# Side-chain swaps in a minibinder against glutathione S-transferase

The target is glutathione S-transferase from Taphrinales.

Target sequence: MLTIHHLGNSRSFRIVWLLNELALPYTLKSYPRINNKAPDALKSQHKLGKAPLLEDNGKQIIESGNIVEYLYRKKGIEISDEARMWVHYAESTLMVHALAVLYARWSLPNDPEQLAKCESFMGINVQLDLDYVNAHLEGRDFLEEGTLTAADIMLAFSCEIAIVRKLGTGGKTWPNVERWLKSLAQREAYRKAQKEAQHELSL

Starting minibinder: SSDFDEEDKDFMQAFMSDDYGDEEFFKNLFDFLKQVGEHFDNKEDFKKFVKNMKSFFEENGFDLEALKKYFDFDELLNS

Structure prediction before any mutation:
């Protein structure tokens, strides 16, 4: 019995989407934000109080990249070295750069000149990260040739939040990334997960 | 200006309720913030930025001692 604890409009959407792609039966426990915060009910489920939290017959598994690998392993599907690179890229490269922009917006509310300089510099790296993904997607439907993998599952959210929230994007656009995100959003498993998880982030 | 609006606040709070990130995430964030510091107008503005981030991590339950191996706020404040 798989149970996924999901916080609305967060990286935990990746797990709900993957569960549907793998056709794994699951129970969804969705937690809405109350006053822009995670509710106490989510905090009571695990000492860390974070989503995603996956339970498999009482075993608790955390970290979205680790959960993704766990679910593929449960299905007997190997994750390639290239897909593992993209999993790390999604979290430890692009999300790092994008999150720094969000943090700057949070921490510099009364210094618009410094915020603009900070976001412009941070944005160089967000743009380079997206340039790399965009170039790789030229002529491709997925990050790996021929099929959806853990790479797409993990990287889609990171690209989407950076583009939708314009996190350091500097007015640039990435047509291949946008095409890829729109294509992923048309998948039946994605639409089902989007509806069940009430995921509103979209291009 | 691009204000820190309700949607940005929602996503920032969602991040703090998301995964911690692994060792690689925090090492990369630390290295990136060091580069960011080189582009602040002066050291006092960067120190304020870092102090605000430290407080933010503390308020959201991060174990700063456990993180120190990968991400050292004191190093950023003294650089």
């Amino acid at each position: 019995m798989l149970t996924i604890h999901h916080l609305g409009n967060s990286r935990s959407f990746r797990i709900v989407w993957l569960l549907n792609e793998l056709a794994l039966p699951y129970t969804l426990k969705s937690y809405p934000r109350i006053n822009n915060k995670a509710p106490d009910a989510l905090k009571s489920q695990h000492k860390l109080g974070k989503a995603p939290l996956l339970e498999d017959n009482g075993k608790q598994i955390i970290e979205s990249g680790n959960i993704v690998e766990y679910l593929y392993r449960k299905k007997g599907i190997e994750i390639s070295d290239e897909a593992r690179m993209w999993v790390h890229y999604a979290e430890s490269t692009l999300m790092v750069h994008a999150l720094a922009v969000l943090y700057a917006r949070w921490s510099l509310p009364n210094d618009p000149e410094q915020l603009a300089k900070c976001e412009s510099f941070m944005g160089i790296n967000v743009q380079l990260d997206l340039d790399y993904v965009n170039a790789h997607l030229e002529g491709r439907d997925f990050l790996e040739e021929g099929t959806l993998t853990a790479a797409d599952i993990m990287l889609a959210f990171s690209c989407e939040i950076a583009i939708v929230r314009k996190l350091g994007t500097g007015g640039k656009t990435w047509p291949n990334v946008e095409r890829w995100l729109k294509s992923l959003a048309q998948r039946e498993a994605y639409r089902k997960a989007q509806k069940e998880a009430q995921h509103e982030l979209s291009l | 200006s691009s204000d820190f609006d309700e949607e940005d606040k929602d996503f920032m709070q969602a991040f703090m309720s998301d995964d911690y990130g692994d060792e690689e995430f925090f090492k990369n964030l630390f290295d990136f913030l060091k580069q960011v510091g080189e582009h602040f107008d002066n050291k006092e503005d960067f120190k304020k930025f870092v102090k605000n981030m430290k407080s933010f991590f503390e308020e959201n339950g991060f174990d700063l001692e456990a993180l120190k191996k990968y991400f050292d706020f004191d190093e950023l404040l003294n650089s």

All structures and changes in binding described here are computational predictions, unconfirmed by measurement.

## Phe15Trp and Ser17Tyr

Grafting Phe15Trp and Ser17Tyr onto the starting design, the first parent sequence, leaves its predicted grip essentially unchanged. In the binder's first helix, Phe15 lies against target Arg11 and Leu99, whereas tryptophan keeps only Leu99. Ser17 merely grazes the target, while tyrosine rests on target Lys37 and Ala38 and forms a backbone hydrogen bond with Ala51. Gain and loss may cancel, and neither swap is kept.

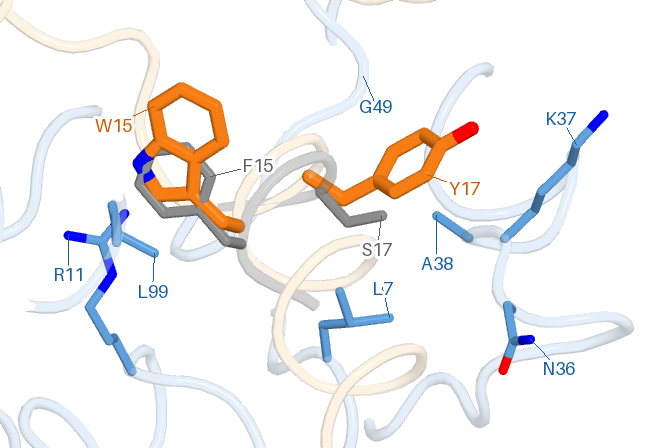
Phe15Trp and Ser17Tyr near target Arg11, Lys37, Ala38 and Leu99, with old side chains gray, new ones orange and target residues blue. Only one of the repeated predictions is pictured each time, with dashes for its possible hydrogen bonds; some don't hold up in repeat predictions, and the text doesn't count them.

## Phe25Ile and Met53Trp

With Phe25Ile and Met53Trp, the modelled hold on the target becomes far looser. Phe25, in the binder's second helix, normally covers target Val96 and Leu99, and Met53, in the third, leans on target Tyr103. The variant cannot be placed reliably on the target. Isoleucine may reach too little of the surface, or tryptophan may crowd it; the pair is discarded.

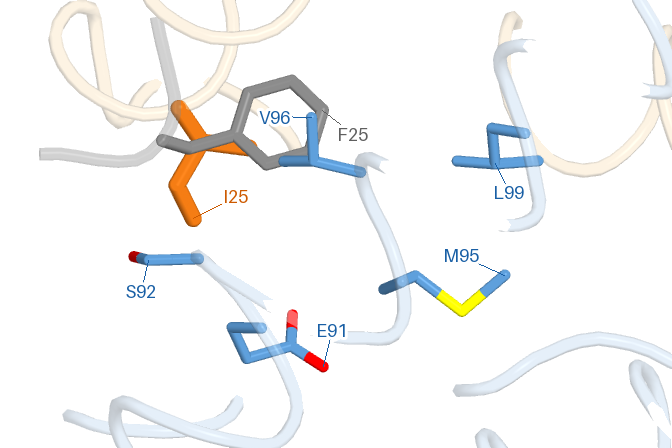
Phe25Ile beside target Met95, Val96 and Leu99.

## Met16Asn and Phe49Glu

The Met16Asn and Phe49Glu variant's predicted affinity falls sharply, and it is dropped. Met16, in the binder's first helix, only brushes target Lys50, but Phe49, in the third, nestles against target Tyr103, Ala104 and Leu108. No dependable complex emerges. A carboxylate in that nonpolar patch is the likelier cause, although the swaps are not tested apart.

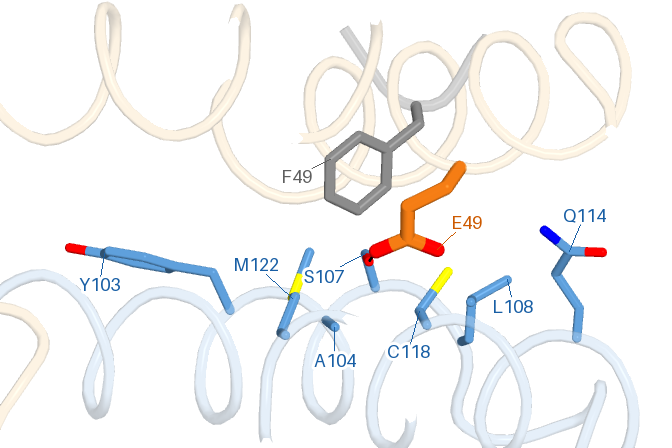
Phe49Glu near target Tyr103, Ala104 and Leu108.

## Phe15Ile and Met53Lys

Phe15Ile with Met53Lys is expected to weaken binding greatly. The first swap removes the ring lying on target Arg11 and Leu99, and the second puts a charge where methionine meets target Tyr103. Either could undermine the hydrophobic packing, but the binding mode is too uncertain to show how. The parent sequence stands.

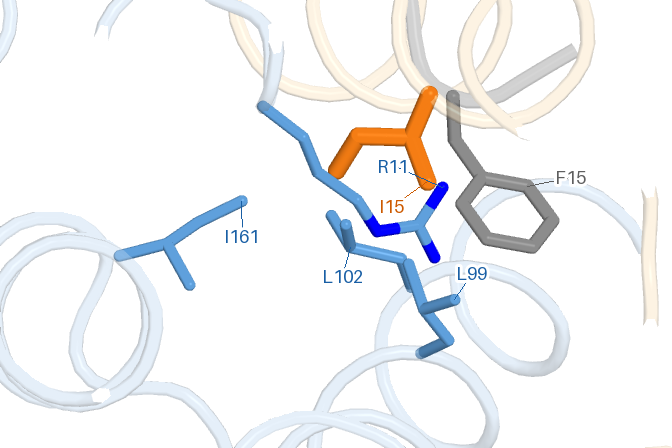
Phe15Ile near target Arg11, Leu99 and Leu102.

## Phe25Tyr

The Phe25Tyr variant's computed affinity seems about the same as that of the parent sequence. Tyrosine preserves the ring's contacts with target Val96 and Leu99 and adds Met95, while binder Phe49 and Met53 lose backbone hydrogen bonds to target Tyr103. The site apparently accepts a hydroxyl without net benefit, and the swap is not adopted.

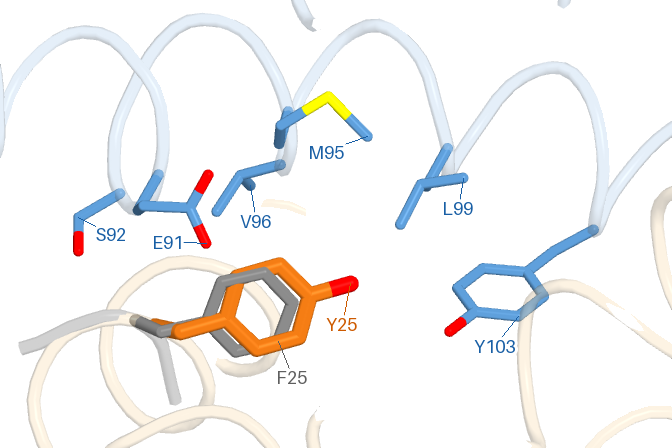
Phe25Tyr beside target Met95, Val96 and Leu99.

## Phe25Tyr and Val36Ser

The Phe25Tyr and Val36Ser variant is predicted to bind about as well as the parent sequence, which is retained. Tyr25 again covers target Val96 and Leu99. Farther along the second helix, Val36 touches target Phe121 and Met122, and serine keeps only Phe121. Since Phe25Tyr alone is neutral, this contact with Met122 appears dispensable.

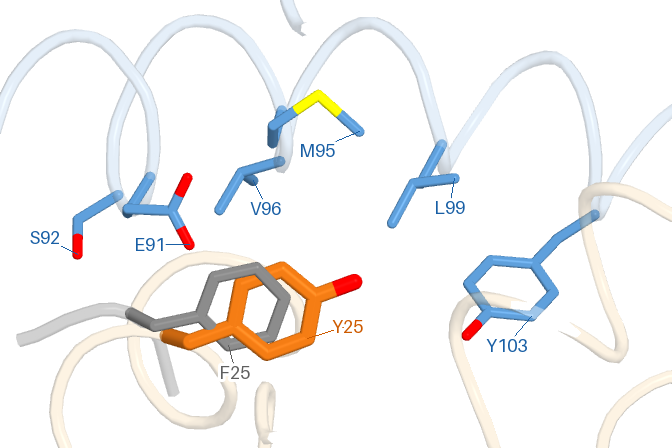
Phe25Tyr with target Val96, Leu99 and Tyr103.

## Ala14Val

Introducing Ala14Val makes no real difference to the modelled grip. Alanine, in the binder's first helix, touches target Arg33, and valine reaches Ser10 as well. Extra hydrocarbon probably earns little among these polar neighbours, and the parent sequence keeps its alanine.

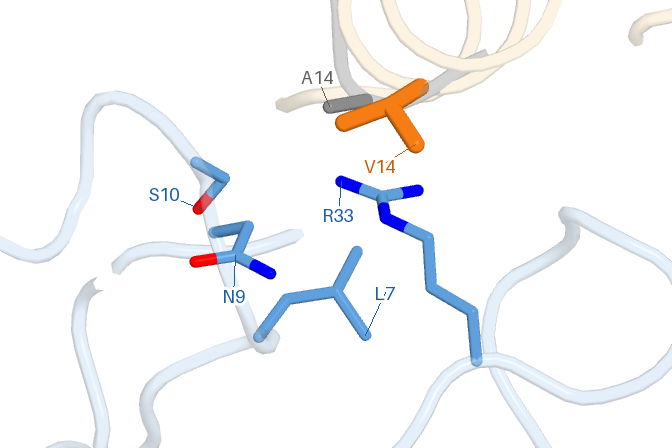
Ala14Val near target Ser10 and Arg33.

## Asp3Asn and Asp41Ser

The predicted effect of Asp3Asn and Asp41Ser is a tighter hold, and this variant becomes the parent sequence. Near the binder's amino terminus, Asp3 has no lasting contact, and asparagine only skims target Arg105. In the loop after the second helix, position 41 trades a salt bridge with target Lys117 for a backbone hydrogen bond to Gln114. Binder His39 gains a similar bond, and Phe32 now reaches target Phe121. Better seating of this region may explain the gain, though neither swap is isolated.

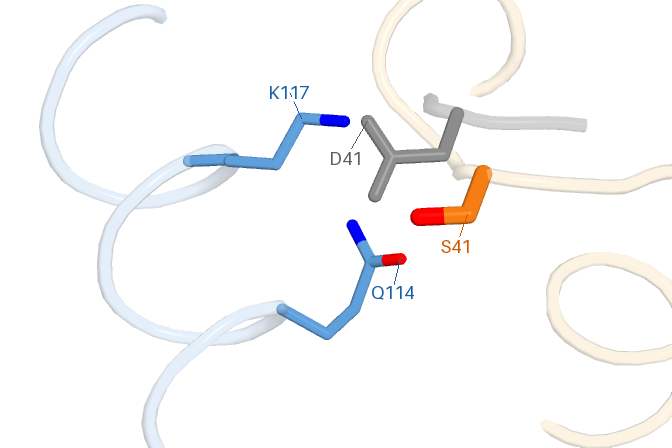
Asp41Ser beside target Gln114 and Lys117.

## Phe4Tyr and Ser17Arg

The Phe4Tyr and Ser17Arg variant's computed affinity decreases, so it is set aside. In the binder's opening loop, tyrosine lies on target Arg105 and Trp106 just as phenylalanine does. Arg17, like serine, makes only glancing contacts, but brings a positive charge near target Lys50. Binder Met12 also leaves target Leu99, and Phe32 leaves Val96. Repulsion and poorer packing may both contribute.

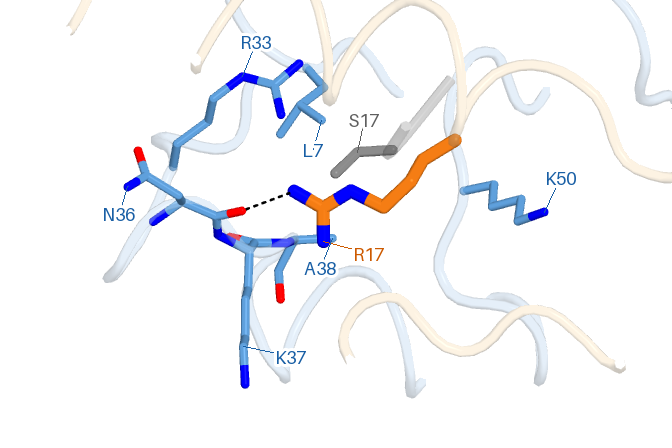
Ser17Arg near target Lys37, Ala38 and Lys50.

## Lys9Asn and Val36Leu

Lys9Asn with Val36Leu is expected to weaken binding, and neither is carried forward. Lys9, in the first helix, has no stable partner, and asparagine scarcely reaches target Asn36 and Trp106. Leu36 keeps target Met122 but exchanges Phe121 for Cys118, while binder Phe32 loses target Val96. The longer side chain may shift the second helix, although Asn9 could share responsibility.

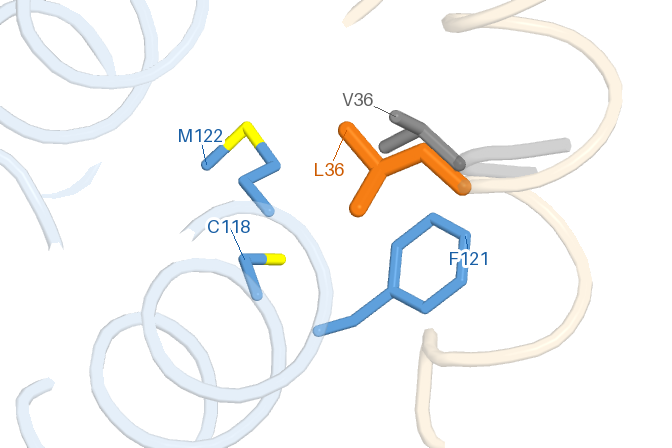
Val36Leu among target Cys118, Phe121 and Met122.

## Met12Leu and Ala14Asp

The variant carrying Met12Leu and Ala14Asp appears, in the prediction, to have higher affinity than the parent sequence, and replaces it. Both swaps lie in the first helix. Leucine keeps methionine's contacts with target Leu99, Leu102 and Tyr103 and adds Trp106. Where alanine touches target Arg33, aspartate instead meets Ser10 and forms a salt bridge and a hydrogen bond with Arg11. Each suits its surroundings, one nonpolar and one basic, so either may help, even though binder Asp8 loses its salt bridge to target Arg105.

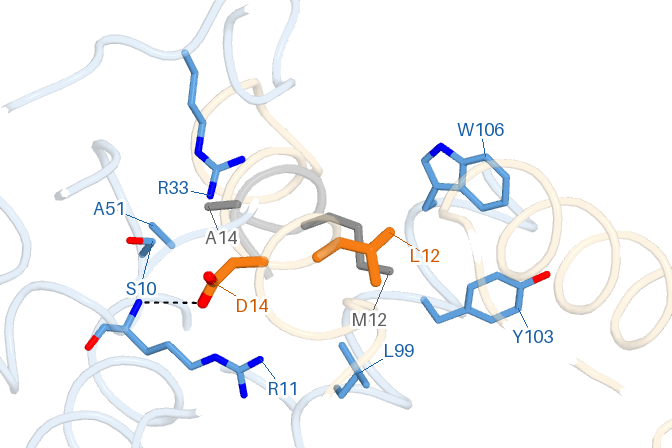
Met12Leu and Ala14Asp with target Ser10, Arg11, Leu99, Tyr103 and Trp106.

## Phe56Ile

The Phe56Ile variant is predicted to bind about as avidly as the parent sequence. Both side chains rest on target Trp106 from the binder's third helix, while contacts elsewhere are both gained and lost. An aromatic ring seems unnecessary here, but isoleucine offers no advantage and is not kept.

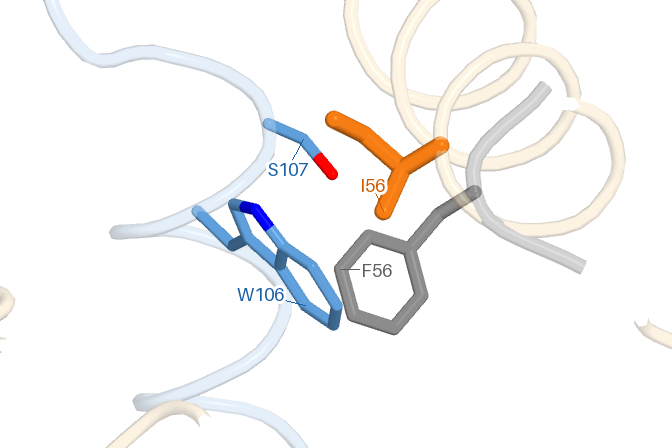
Phe56Ile near target Trp106 and Ser107, with the old binder laid onto the new pose.

## Phe11Leu, Asp22Asn and Phe40Ile

Grafting Phe11Leu, Asp22Asn and Phe40Ile onto the parent sequence greatly loosens its predicted grip, and the set is rejected. Phe11, in the first helix, spans target Asn9, Phe157, Ile161 and Leu201; leucine keeps only Ile161 and picks up Leu102. In the binder's loops, Asn22 removes a negative charge near target Glu63, and Ile40 preserves contacts with target Gln114 and Cys118. The underfilled site at position 11 is the most plausible cause, though it is not isolated.

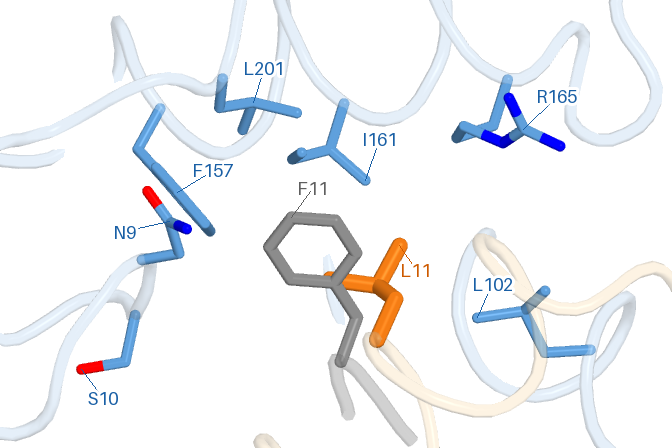
Phe11Leu among target Leu102, Phe157, Ile161 and Leu201.

## Phe25Met and Phe32Asp

Under Phe25Met and Phe32Asp, the modelled hold is far looser, and the parent sequence stays. Both rings leave the second helix: Phe25 from target Val96 and Leu99, and Phe32 from a pocket of target Val96, His97, Ala100, Phe121, Met122 and Asn125. No reliable arrangement is found. Burying aspartate in that largely nonpolar pocket is probably costly, and Met25 may add to the loss.

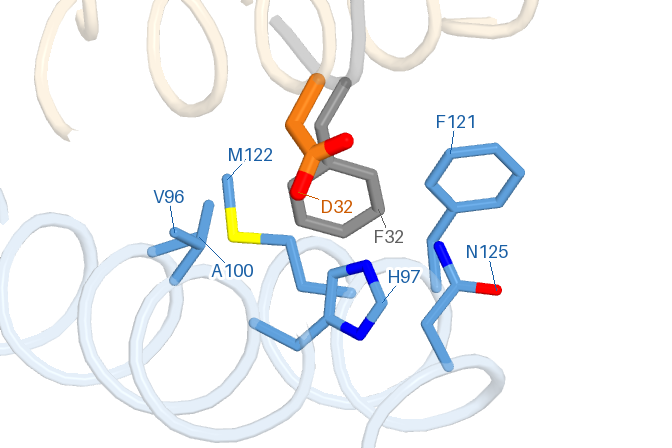
Phe32Asp among target Val96, His97, Ala100, Phe121, Met122 and Asn125.

## Asn28Arg and Gln35Met

The Asn28Arg and Gln35Met variant's predicted affinity drops steeply, and it goes no further. In the second helix, Asn28 hydrogen-bonds to the backbone of target Ser92, whereas arginine simply lies against Ser92 and Val96. Gln35 rests on target Phe121, but methionine only grazes Asn125. Binder Asp10 also loses hydrogen bonds to target Asn9 and Asn36. The original polar residues seem to fit more precisely than their replacements.

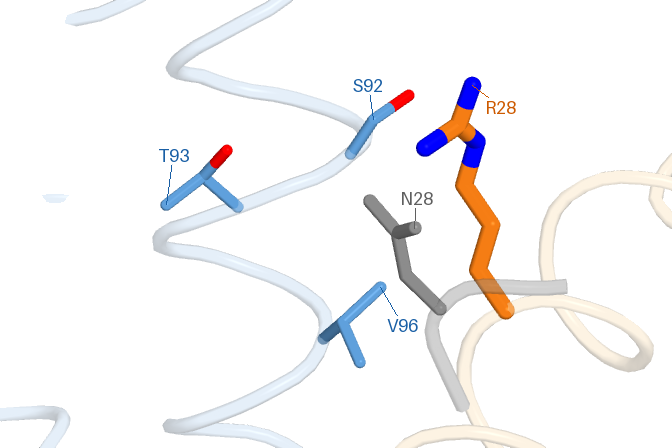
Asn28Arg beside target Ser92, Thr93 and Val96.

## Asp19Leu

Asp19Leu is expected to improve binding, and it enters the parent sequence. At the end of the first helix, Asp19 forms a salt bridge with target Arg11 but also lies near the like-charged Glu63. Leucine instead rests against target Glu91, and neighbouring binder Asp18 gains salt bridges with target Arg11 and Arg14. The swap probably relieves repulsion while letting Asp18 take over the favorable charge pairing.

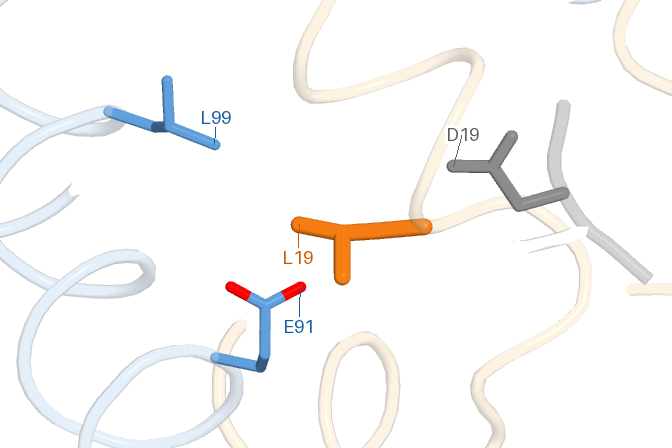
Asp19Leu near target Glu91 and Leu99, with the old binder laid onto the new pose.

## Asp10Ala, Asp22Asn and Met53Leu

With Asp10Ala, Asp22Asn and Met53Leu, computed affinity seems higher than that of the parent sequence, and all three are adopted. Ala10, in the first helix, touches target Arg33 as aspartate does. Leu53 preserves methionine's packing and backbone hydrogen bond with target Tyr103. Asp22 hovers near target Glu63, Glu91 and Ser92, whereas asparagine hydrogen-bonds to Ser92. A neutral residue plausibly suits this acidic patch, but its share is unknown, and the same swap accompanies a large predicted loss alongside Phe11Leu and Phe40Ile.

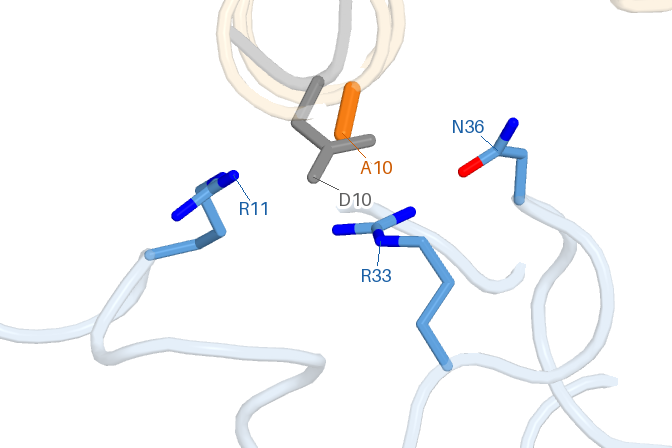
Asp10Ala near target Arg11, Arg33 and Asn36.

## Asp8Lys and Gly21Lys

The Asp8Lys and Gly21Lys variant is predicted to bind less avidly than the parent sequence and is not kept. Asp8, in the first helix, touches target Leu102 and forms a salt bridge with Arg165; lysine finds no consistent partner. In the loop after that helix, Lys21 retains glycine's backbone hydrogen bond to target Glu63 and adds packing there. Reversing the charge beside Arg165 is the likelier source of the loss.

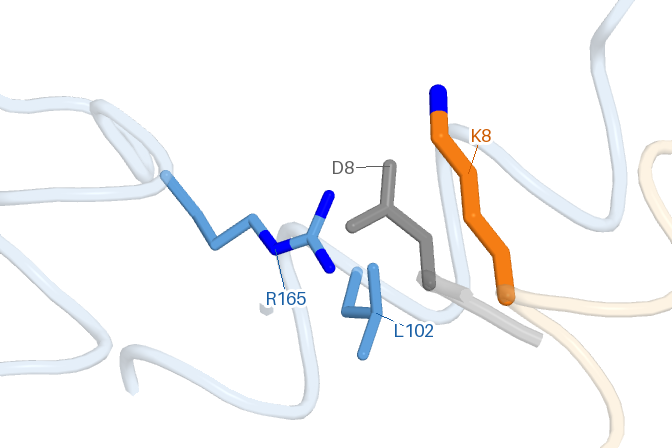
Asp8Lys near target Leu102 and Arg165.

## The resulting design

The best design overall carries Asp3Asn, Asp10Ala, Met12Leu, Ala14Asp, Asp19Leu, Asp22Asn, Asp41Ser and Met53Leu. It is predicted to bind far better than the starting design, through a confidently modelled interface.

Final minibinder: SSNFDEEDKAFLQDFMSDLYGNEEFFKNLFDFLKQVGEHFSNKEDFKKFVKNLKSFFEENGFDLEALKKYFDFDELLNS

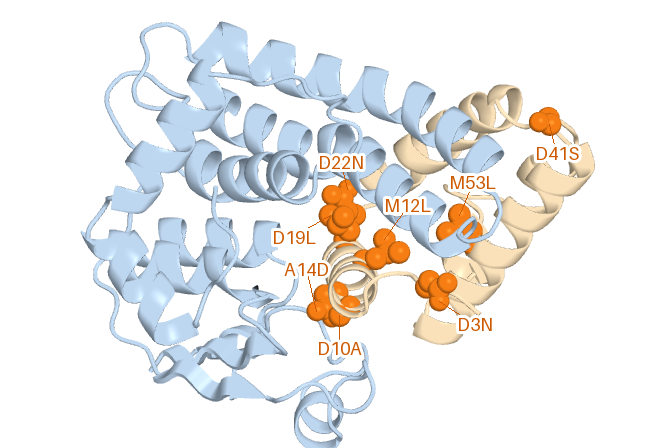
The whole final complex, with the target pale blue, the binder pale orange and side chains that differ from the start as orange spheres.

## What the target asks of a binder

The predictions favor a broad hydrophobic face. Binder Phe11 covers target Phe157 and Ile161, while Leu12, Phe15 and Phe25 gather around target Leu99. Binder Phe32 fills the pocket between target Val96 and Met122, and Phe49 and Leu53 meet target Tyr103. Tyrosine is tolerated at binder position 25, serine at 36 and isoleucine at 56.

Around this face, the models favor matched charges: binder Asp8 opposite target Arg165, Asp14 by Arg33 in the final complex, and Asp18 by Arg14. Neutral residues appear to suit binder positions 19 and 22, near target Glu63 and Glu91, with the clearest evidence for Leu19. Binder Asn28 and Ser41 supply hydrogen bonds to target Ser92 and Gln114.

The predictions argue against losing the rings at binder positions 11, 15, 25, 32 and 49, placing charges at 32, 49 or 53, and putting basic residues at 8, 17 or 28. Each of these warnings rests on combined swaps, so the cost of any single one remains an inference.